# An antibody interface with ribosomal protein bS20

The target was bS20, a protein of the small ribosomal subunit, from Myxococcia. The site was a largely helical surface, where arginines lay among hydrophobic side chains, together with the C-terminal end of the chain.

Target sequence: MANHKSALKRNRQNIKRREANRVLRSGMRTQLKKAREEIQKGGADWKEGEVKAAVRSLAAMAQKGILKRTTASRRISRLMKAANAS

Starting antibody Fv: VH: QVQLVQSGGEVKKPGASVKVSCKASGYTFDDYALSWVRQAPGQGLEWMGWIDPDFGDTNYEQKFQGRVTMTTDTSTGTAYMELRSLTSDDTAVYYCARGPDRDYYYLFYLALAVWGQGTTVTVSS VL: DIQLTQSPDSLAVSLGERATINCKSSQSLRRKKRNVDYLAWYQQKPGQPPKLLIYWANALASGVPDRFSGSGSGTDFTLTISSLQAEDVAVYYCQQGYTFNLTFGGGTKVDIK

This is the structural model for those sequences.
Amino acid sequence: MANHKSALKRNRQNIKRREANRVLRSGMRTQLKKAREEIQKGGADWKEGEVKAAVRSLAAMAQKGILKRTTASRRISRLMKAANAS
Amino acid sequence: QVQLVQSGGEVKKPGASVKVSCKASGYTFDDYALSWVRQAPGQGLEWMGWIDPDFGDTNYEQKFQGRVTMTTDTSTGTAYMELRSLTSDDTAVYYCARGPDRDYYYLFYLALAVWGQGTTVTVSS
Amino acid sequence: DIQLTQSPDSLAVSLGERATINCKSSQSLRRKKRNVDYLAWYQQKPGQPPKLLIYWANALASGVPDRFSGSGSGTDFTLTISSLQAEDVAVYYCQQGYTFNLTFGGGTKVDIK
């Protein structure tokens, strides 16, 4: 009985956190699509434009703990290598 | 070793949908995109699209836009391809496929090194 | 979209002889920064999935016999089987990975004469 309000508060916070993370992941998919389009055109530079934005977003998600750092590092490396090969 | 094992063959009527599964094993599922490729009887290979498991990021061939949905379940290491509004032209063997192992080849959609056994989908009246 | 045209549609070659398959792309598959052509070759036997033979136009995939080789650059590519074996009877496909929308050639059937 004493922990009922604490359990309800924790549940509301978990729901809010899951929704925020879902929005961030959806935004990341959109950013990745834009980065791929830029790379496919050729001459992409990971220091500019949509590839840069995607790299920054992955790094930020890793810093916030939404992605594992190893996952973010692999994705960033893939984007940079793809841009450099474009 | 690295394997892609697909669900069994299916017979469908025109207008129905089909959902084919592809169970991956022997590698870190999230590290590689998976392509879906189909082959009608006596015909060549047709790329349908790929999915990247990390974010559910997809790239569909224009012909299939609006009819295809590719998804993954990372907890089981399984990819899915759903094709809707089937016609007899969709009769084919459907393959899932993955790119080569990493070395200098981080353009991960370049080639398809590992293939599932194929799933036959027959669409008939 | 990038179109790939294979020739011939079929060929028959005597055991131990050379088989040559061509693939022509509607645009260059070379990215100058990497100095690499983004073309792959596959073998497909009846009732089986395709098997990767060659990537980057001329790099042999793991476990593929060295009688298979790839050559060419830009828009014109060749798969060569230096000494045809019975187990090489199959359909062969080229595939471009220059774009993230992959495309395949129409296939070349190789038979024993």

All structures and binding changes described here were computed predictions, and none was measured in the laboratory. Residues are numbered sequentially along each chain, rather than by an antibody scheme. Binder residues are marked VH or VL, and unmarked residues belong to the target.

At the start, VH D31 formed a salt bridge with R74, VH D52 and VH D54 paired with R75, and VH D57 paired with R36. VH F55 lay against M28, R29, L32, L58 and L67. In VL, CDR-L3 met R36, I39 and Q40, while CDR-L1 covered N84 to S86. Each mutant was built on and compared with the reference, the best design up to that point.

## The arginine-rich helices and the loops facing them

VH D57→Y replaced the CDR-H2 aspartate that paired with R36. The modelled interface deteriorated sharply, and the antibody could not be placed reliably. There were therefore no new contacts to interpret, although lost charge pairing and added bulk were both plausible causes.

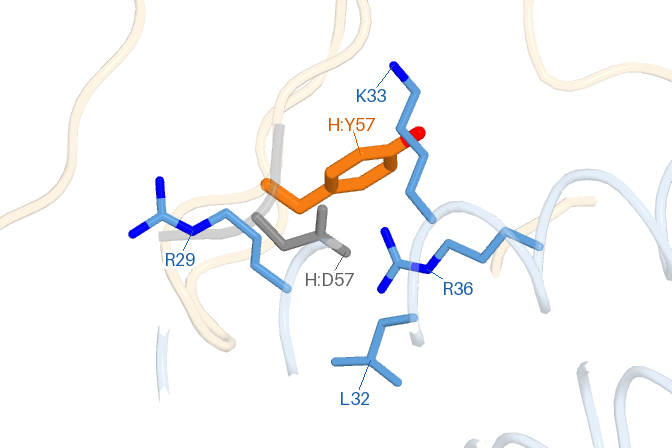
VH D57→Y near R29, L32 and R36, with the old side chain in gray, the new one in orange and target residues in blue. Dashes in these pictures mark polar contacts in a single prediction; the discussion ignores those that don't recur across predictions.

VH Y106→D altered a CDR-H3 tyrosine that had no lasting contact with the target. Predicted binding was essentially unchanged, and the substitution was not kept. The aspartate found no partner either, which probably explained the tolerance.

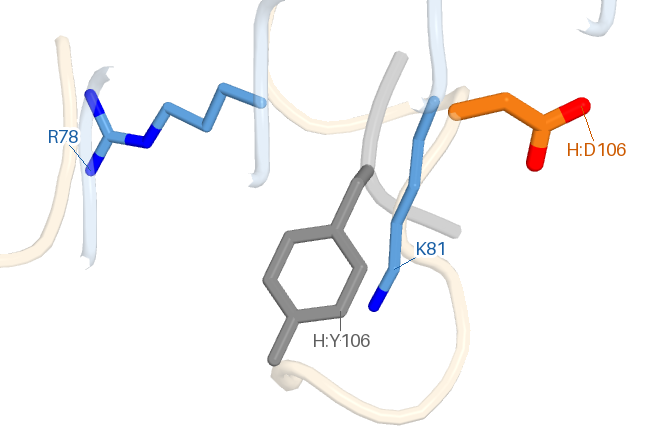
VH Y106→D, shown with R78 and K81.

VH D57→H put an imidazole in place of the carboxylate that paired with R36. This was predicted to be harmful. The histidine hydrogen-bonded to R36 and the R29 backbone and lay along the target helix, while VH D52 gained a salt bridge to R36. However, VH F55 lost L58, and VL F100 lost its backbone hydrogen bond to Q40. Both replacements at VH 57 suggested that a small acid suited this spot better than a ring, even a ring with many neighbours.

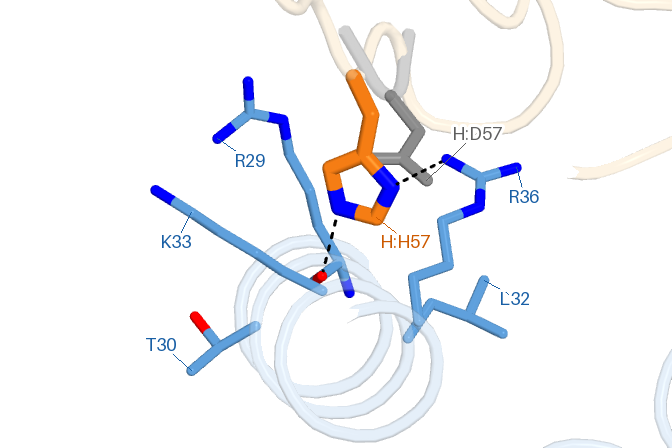
VH D57→H beside R29, L32 and R36.

VH T58→S was combined with VL F100→I. The threonine had only grazed R36, whereas the CDR-L3 phenylalanine had rested on R36, I39 and Q40, with a backbone hydrogen bond to Q40. Predicted binding was greatly reduced, and no dependable arrangement of the complex emerged. A branched side chain may have been a poor replacement for the flat ring, but neither substitution was tested alone.

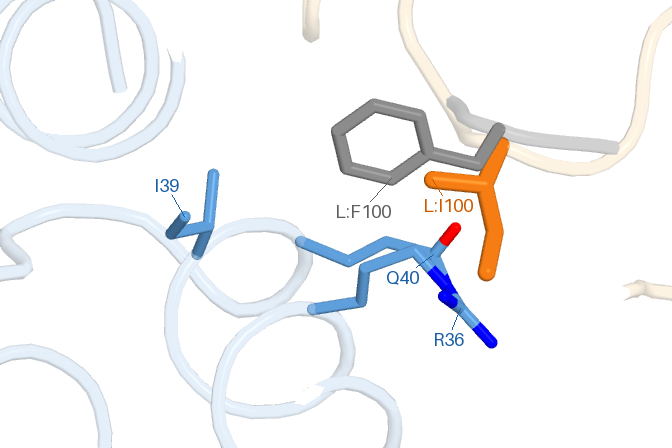
VL F100→I near R36, I39 and Q40, with the mutant superimposed on the earlier design's pose.

VH D54→Q came with VH Y104→D. The original aspartate had lain against R75 in a salt bridge, and the tyrosine had made no stable contact. The modelled interface improved, and this mutant became the reference. VH Q54 touched L67, T71 and R75, VH F55 exchanged packing on R29 for M61, and VH D104 had no steady partner. A longer, neutral side chain may have suited the edge of the hydrophobic patch, or the new acid may have complemented the basic target from a distance.

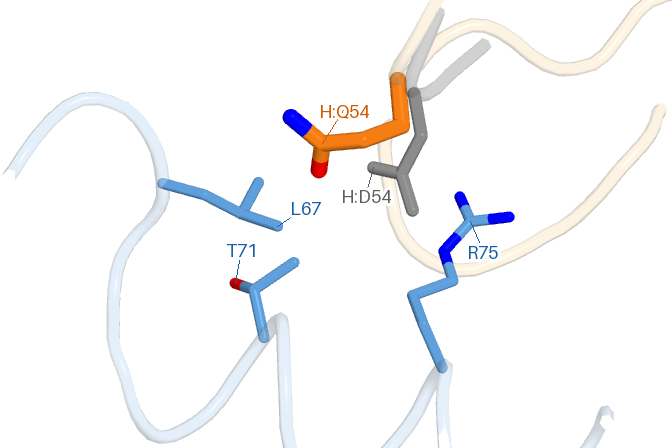
VH D54→Q with L67, T71 and R75.

## CDR-H3 and the C-terminal helix

VH Y106→K placed a positive charge where the tyrosine now brushed A82. The substitution was predicted to be damaging. The lysine lay against R78, bringing like charges together. Since aspartate had been tolerated here, repulsion was a likelier cause than loss of the ring.

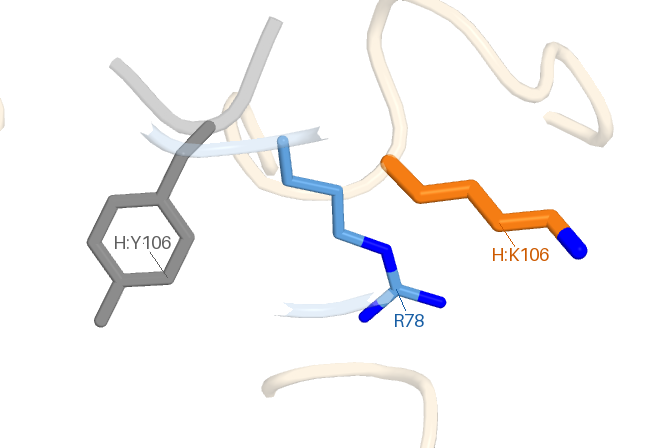
VH Y106→K beside R78, with the earlier binder superimposed on the new pose.

VH Y105→F and VH L107→Y were made together. The old tyrosine had lightly touched R78 and A82, while the leucine had no regular partner. Predicted binding was improved, and both substitutions entered the reference. Neither new side chain held a steady contact, although VL K33 gained hydrogen bonds to the backbones of A44 and A83. Local contacts did not explain the gain, which may have been indirect.

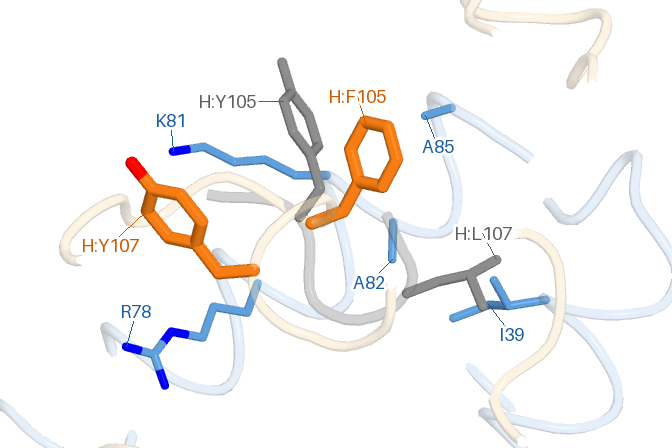
VH Y105→F and VH L107→Y, shown with I39, R78, K81, A82 and A85.

VH F105→I exchanged that phenylalanine, which had no persistent target contact, for a branched aliphatic residue. The modelled interface deteriorated. Isoleucine also lacked a steady partner, and VH Y107 actually gained packing against R78 and L79. The contacts offered no clear reason, though the ring may have helped to shape the loop.

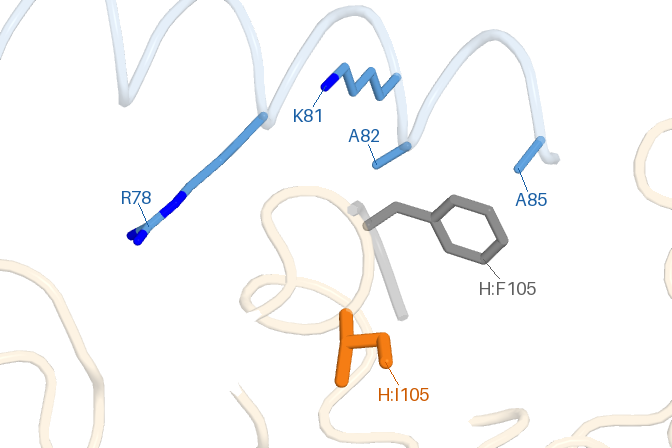
VH F105→I with R78, K81, A82 and A85.

## The hydrophobic patch and its charged surroundings

VH F55→W was paired with VL K33→L. The phenylalanine had sat among M28, L32, L58, M61 and L67. The lysine had covered N84 to S86 and bonded to the A44 and A83 backbones. The pair was predicted to be very harmful. Tryptophan kept the hydrophobic contacts and added packing on R25 and R29, but leucine retained only N84. Its side chain could not donate hydrogen bonds, which offered one explanation, and crowding by the larger ring offered another.

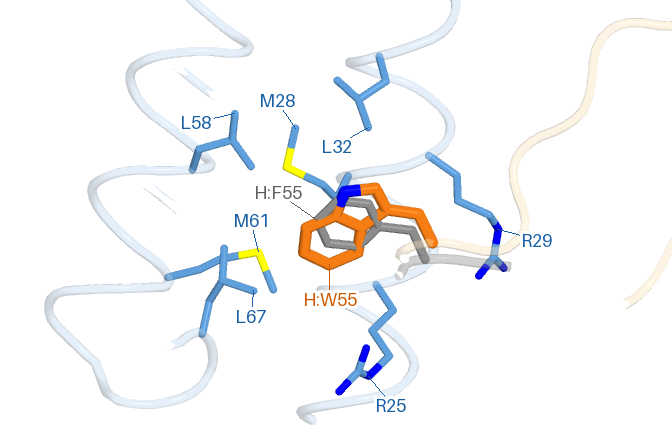
VH F55→W among R25, M28, R29, L32, L58, M61 and L67.

VH D104→S and VH F105→Y removed an acid that skimmed K81 and restored the hydroxyl on a ring with no steady contact. Predicted binding was reduced. Serine had no stable partner, tyrosine leaned on K81, and the neighbouring VH D103 lost a salt bridge to R78. Weaker electrostatic pairing with the helix was a possible cause, though the two substitutions could not be separated.

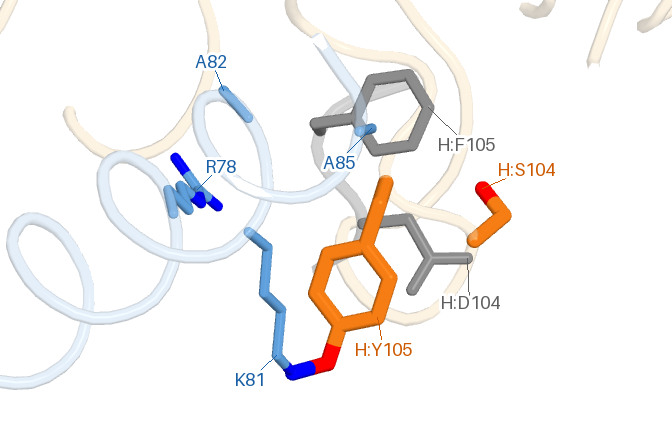
VH D104→S and VH F105→Y near R78, K81, A82 and A85.

VH Q54→Y introduced a ring where glutamine had touched L67, T71 and R75. The change was predicted to be damaging. Tyrosine kept L67 and T71 but lost R75. Both aspartate and glutamine had reached that arginine, so a slimmer polar side chain probably fitted this boundary better.

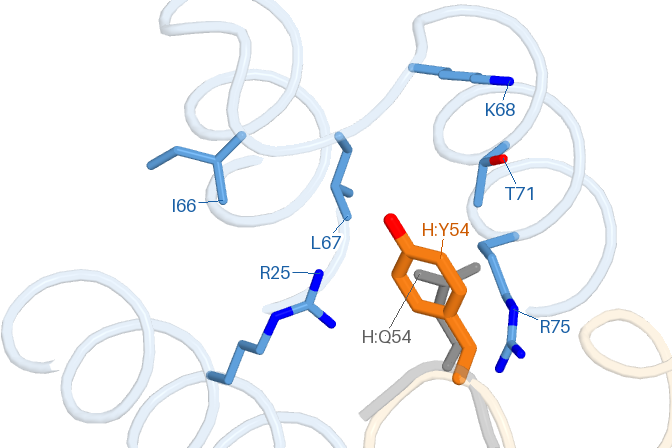
VH Q54→Y with nearby target residues, including L67, T71 and R75.

VH D52→N neutralised a salt-bridge partner of R75, while VL Y38→F removed the hydroxyl from a residue in marginal contact with A85. Predicted binding was severely reduced, and the antibody's position became uncertain. Both substitutions nearly preserved shape, making the lost charge the leading suspect, but a role for the hydroxyl could not be excluded.

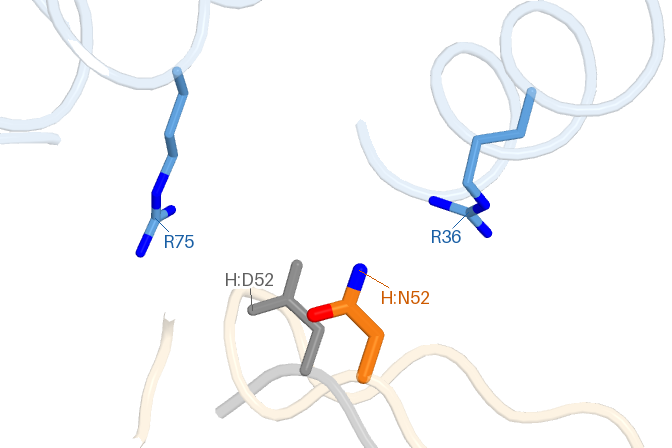
VH D52→N, shown with R36 and R75.

## CDR-L1 and the target's C-terminus

VH D31→W and VL K33→Y placed aromatic rings at two charged positions. The CDR-H1 aspartate had a salt bridge with R74 and a backbone hydrogen bond to R78, while the lysine held A44, A83 and N84 to S86. The modelled interface deteriorated markedly. Tryptophan lay on R74 and made a backbone hydrogen bond to it, and tyrosine touched only N84 and A85. Packing apparently failed to compensate for the lost polar interactions at one or both sites.

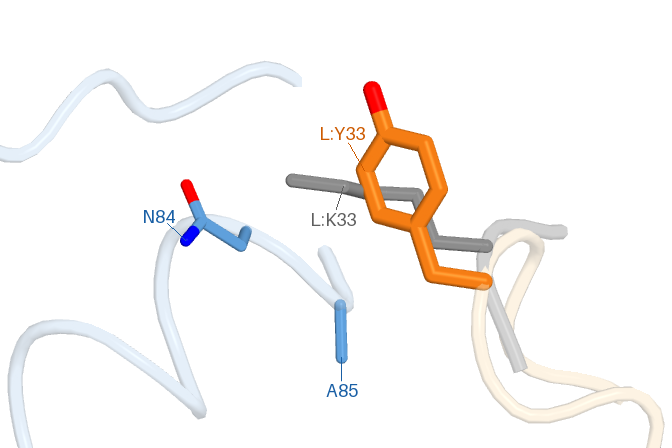
VL K33→Y beside N84 and A85, with the earlier binder overlaid on the new pose.

VH F105→Y, at a position still without a steady partner, was next combined with VL R31→H. The arginine had touched Q40 and S86 and hydrogen-bonded to the Q40 backbone. Together they were predicted to be highly damaging. Tyrosine made no lasting contact, histidine touched only A85, and VL K33 lost its bonds to A44 and A83 along with its packing on A85. The long arginine may have helped to position CDR-L1, although the tyrosine had also appeared in an earlier unfavourable pair.

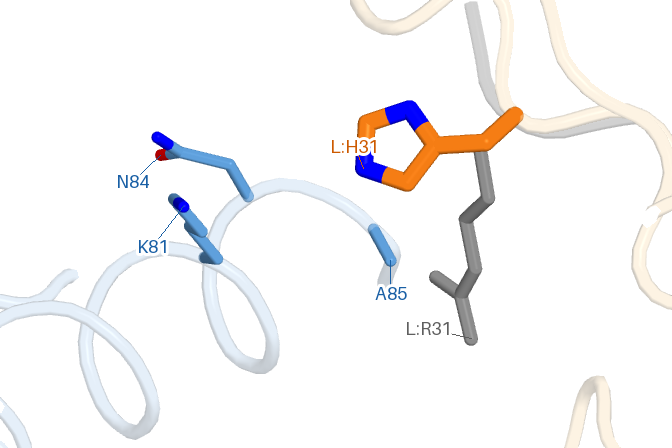
VL R31→H near K81, N84 and A85, with the earlier binder overlaid on the new pose.

VL R34→S shortened a side chain that had rested against A85. This was predicted to be advantageous, and the mutant became the reference. Serine kept that packing and hydrogen-bonded to the A85 backbone through both its main chain and its hydroxyl. VH Y109 also gained a bond to the S86 backbone. The small polar residue probably let the loop settle closer to the end of the helix, and shedding a positive charge may also have suited this basic target.

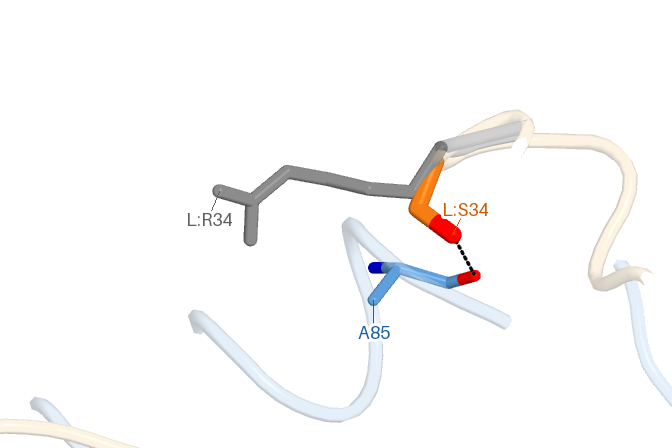
VL R34→S beside A85.

VH F108→T accompanied VL K33→V. The phenylalanine had spanned R36, I39, L79 and A82, and the lysine had touched G43 and N84 to S86 while bonding to A44 and A83. Predicted binding was reduced, so the reference stood. Threonine had no steady contact, and valine kept only N84 and A85. VH Y106 also lost R75, and VH Y109 lost A82. Both replacements seemed too short to reach across the site, but their separate costs were unknown.

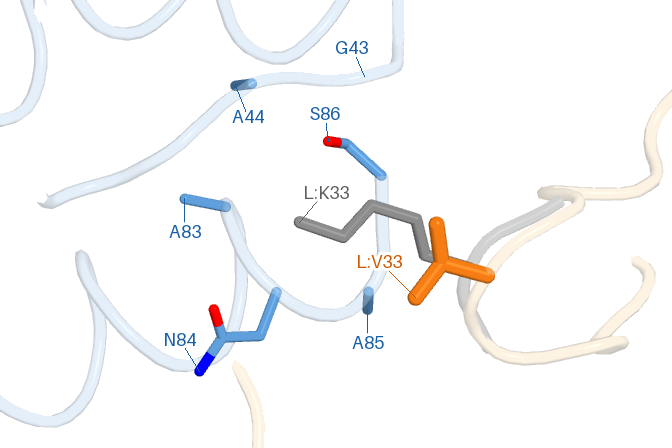
VL K33→V with G43, A44 and A83 to S86.

## The assembled interface

The best design carried VH D54→Q, VH Y104→D, VH Y105→F, VH L107→Y and VL R34→S. Its predicted binding was greatly improved over the start, and its interface was modelled with confidence.

Final sequence: VH: QVQLVQSGGEVKKPGASVKVSCKASGYTFDDYALSWVRQAPGQGLEWMGWIDPQFGDTNYEQKFQGRVTMTTDTSTGTAYMELRSLTSDDTAVYYCARGPDRDDFYYFYLALAVWGQGTTVTVSS VL: DIQLTQSPDSLAVSLGERATINCKSSQSLRRKKSNVDYLAWYQQKPGQPPKLLIYWANALASGVPDRFSGSGSGTDFTLTISSLQAEDVAVYYCQQGYTFNLTFGGGTKVDIK

In this model, CDR-H3 residues that had earlier lacked partners were engaged. VH F105 lay on K81, A82 and A85, VH Y106 lay on R75 and R78, and VH Y107 hydrogen-bonded to R36. A residue's contacts thus depended on the rest of the design.

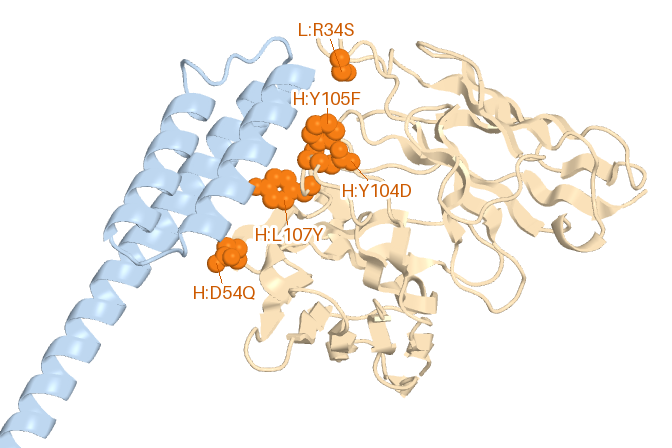
The whole final complex, with the target in pale blue, the binder in pale orange and side chains that differ from the start as orange spheres.

Overall, the predictions favoured acids at VH 31, VH 52 and VH 57, facing R74, R75 and R36 respectively. They favoured designs with phenylalanine at VH 55 on the hydrophobic patch, at VH 108 against I39 and L79, and at VL 100 against R36 and Q40. Glutamine at VH 54, aspartate at VH 104, phenylalanine at VH 105 and tyrosine at VH 107 accompanied these. In CDR-L1, the preferred side chains could hydrogen-bond to the target's backbone: long donors at VL 31 and VL 33, and a small serine at VL 34. Many of these preferences rested on paired substitutions and were correspondingly less certain.

The clearest things to avoid, each predicted from a single substitution, were rings at VH 57, tyrosine at VH 54, isoleucine at VH 105 and a positive charge at VH 106 beside R78. Every mutant that gave up VL K33 also had reduced predicted binding. The models favoured a binder that met the arginines with acids, covered the hydrophobic surfaces with aromatic rings and held the C-terminal backbone with hydrogen bonds.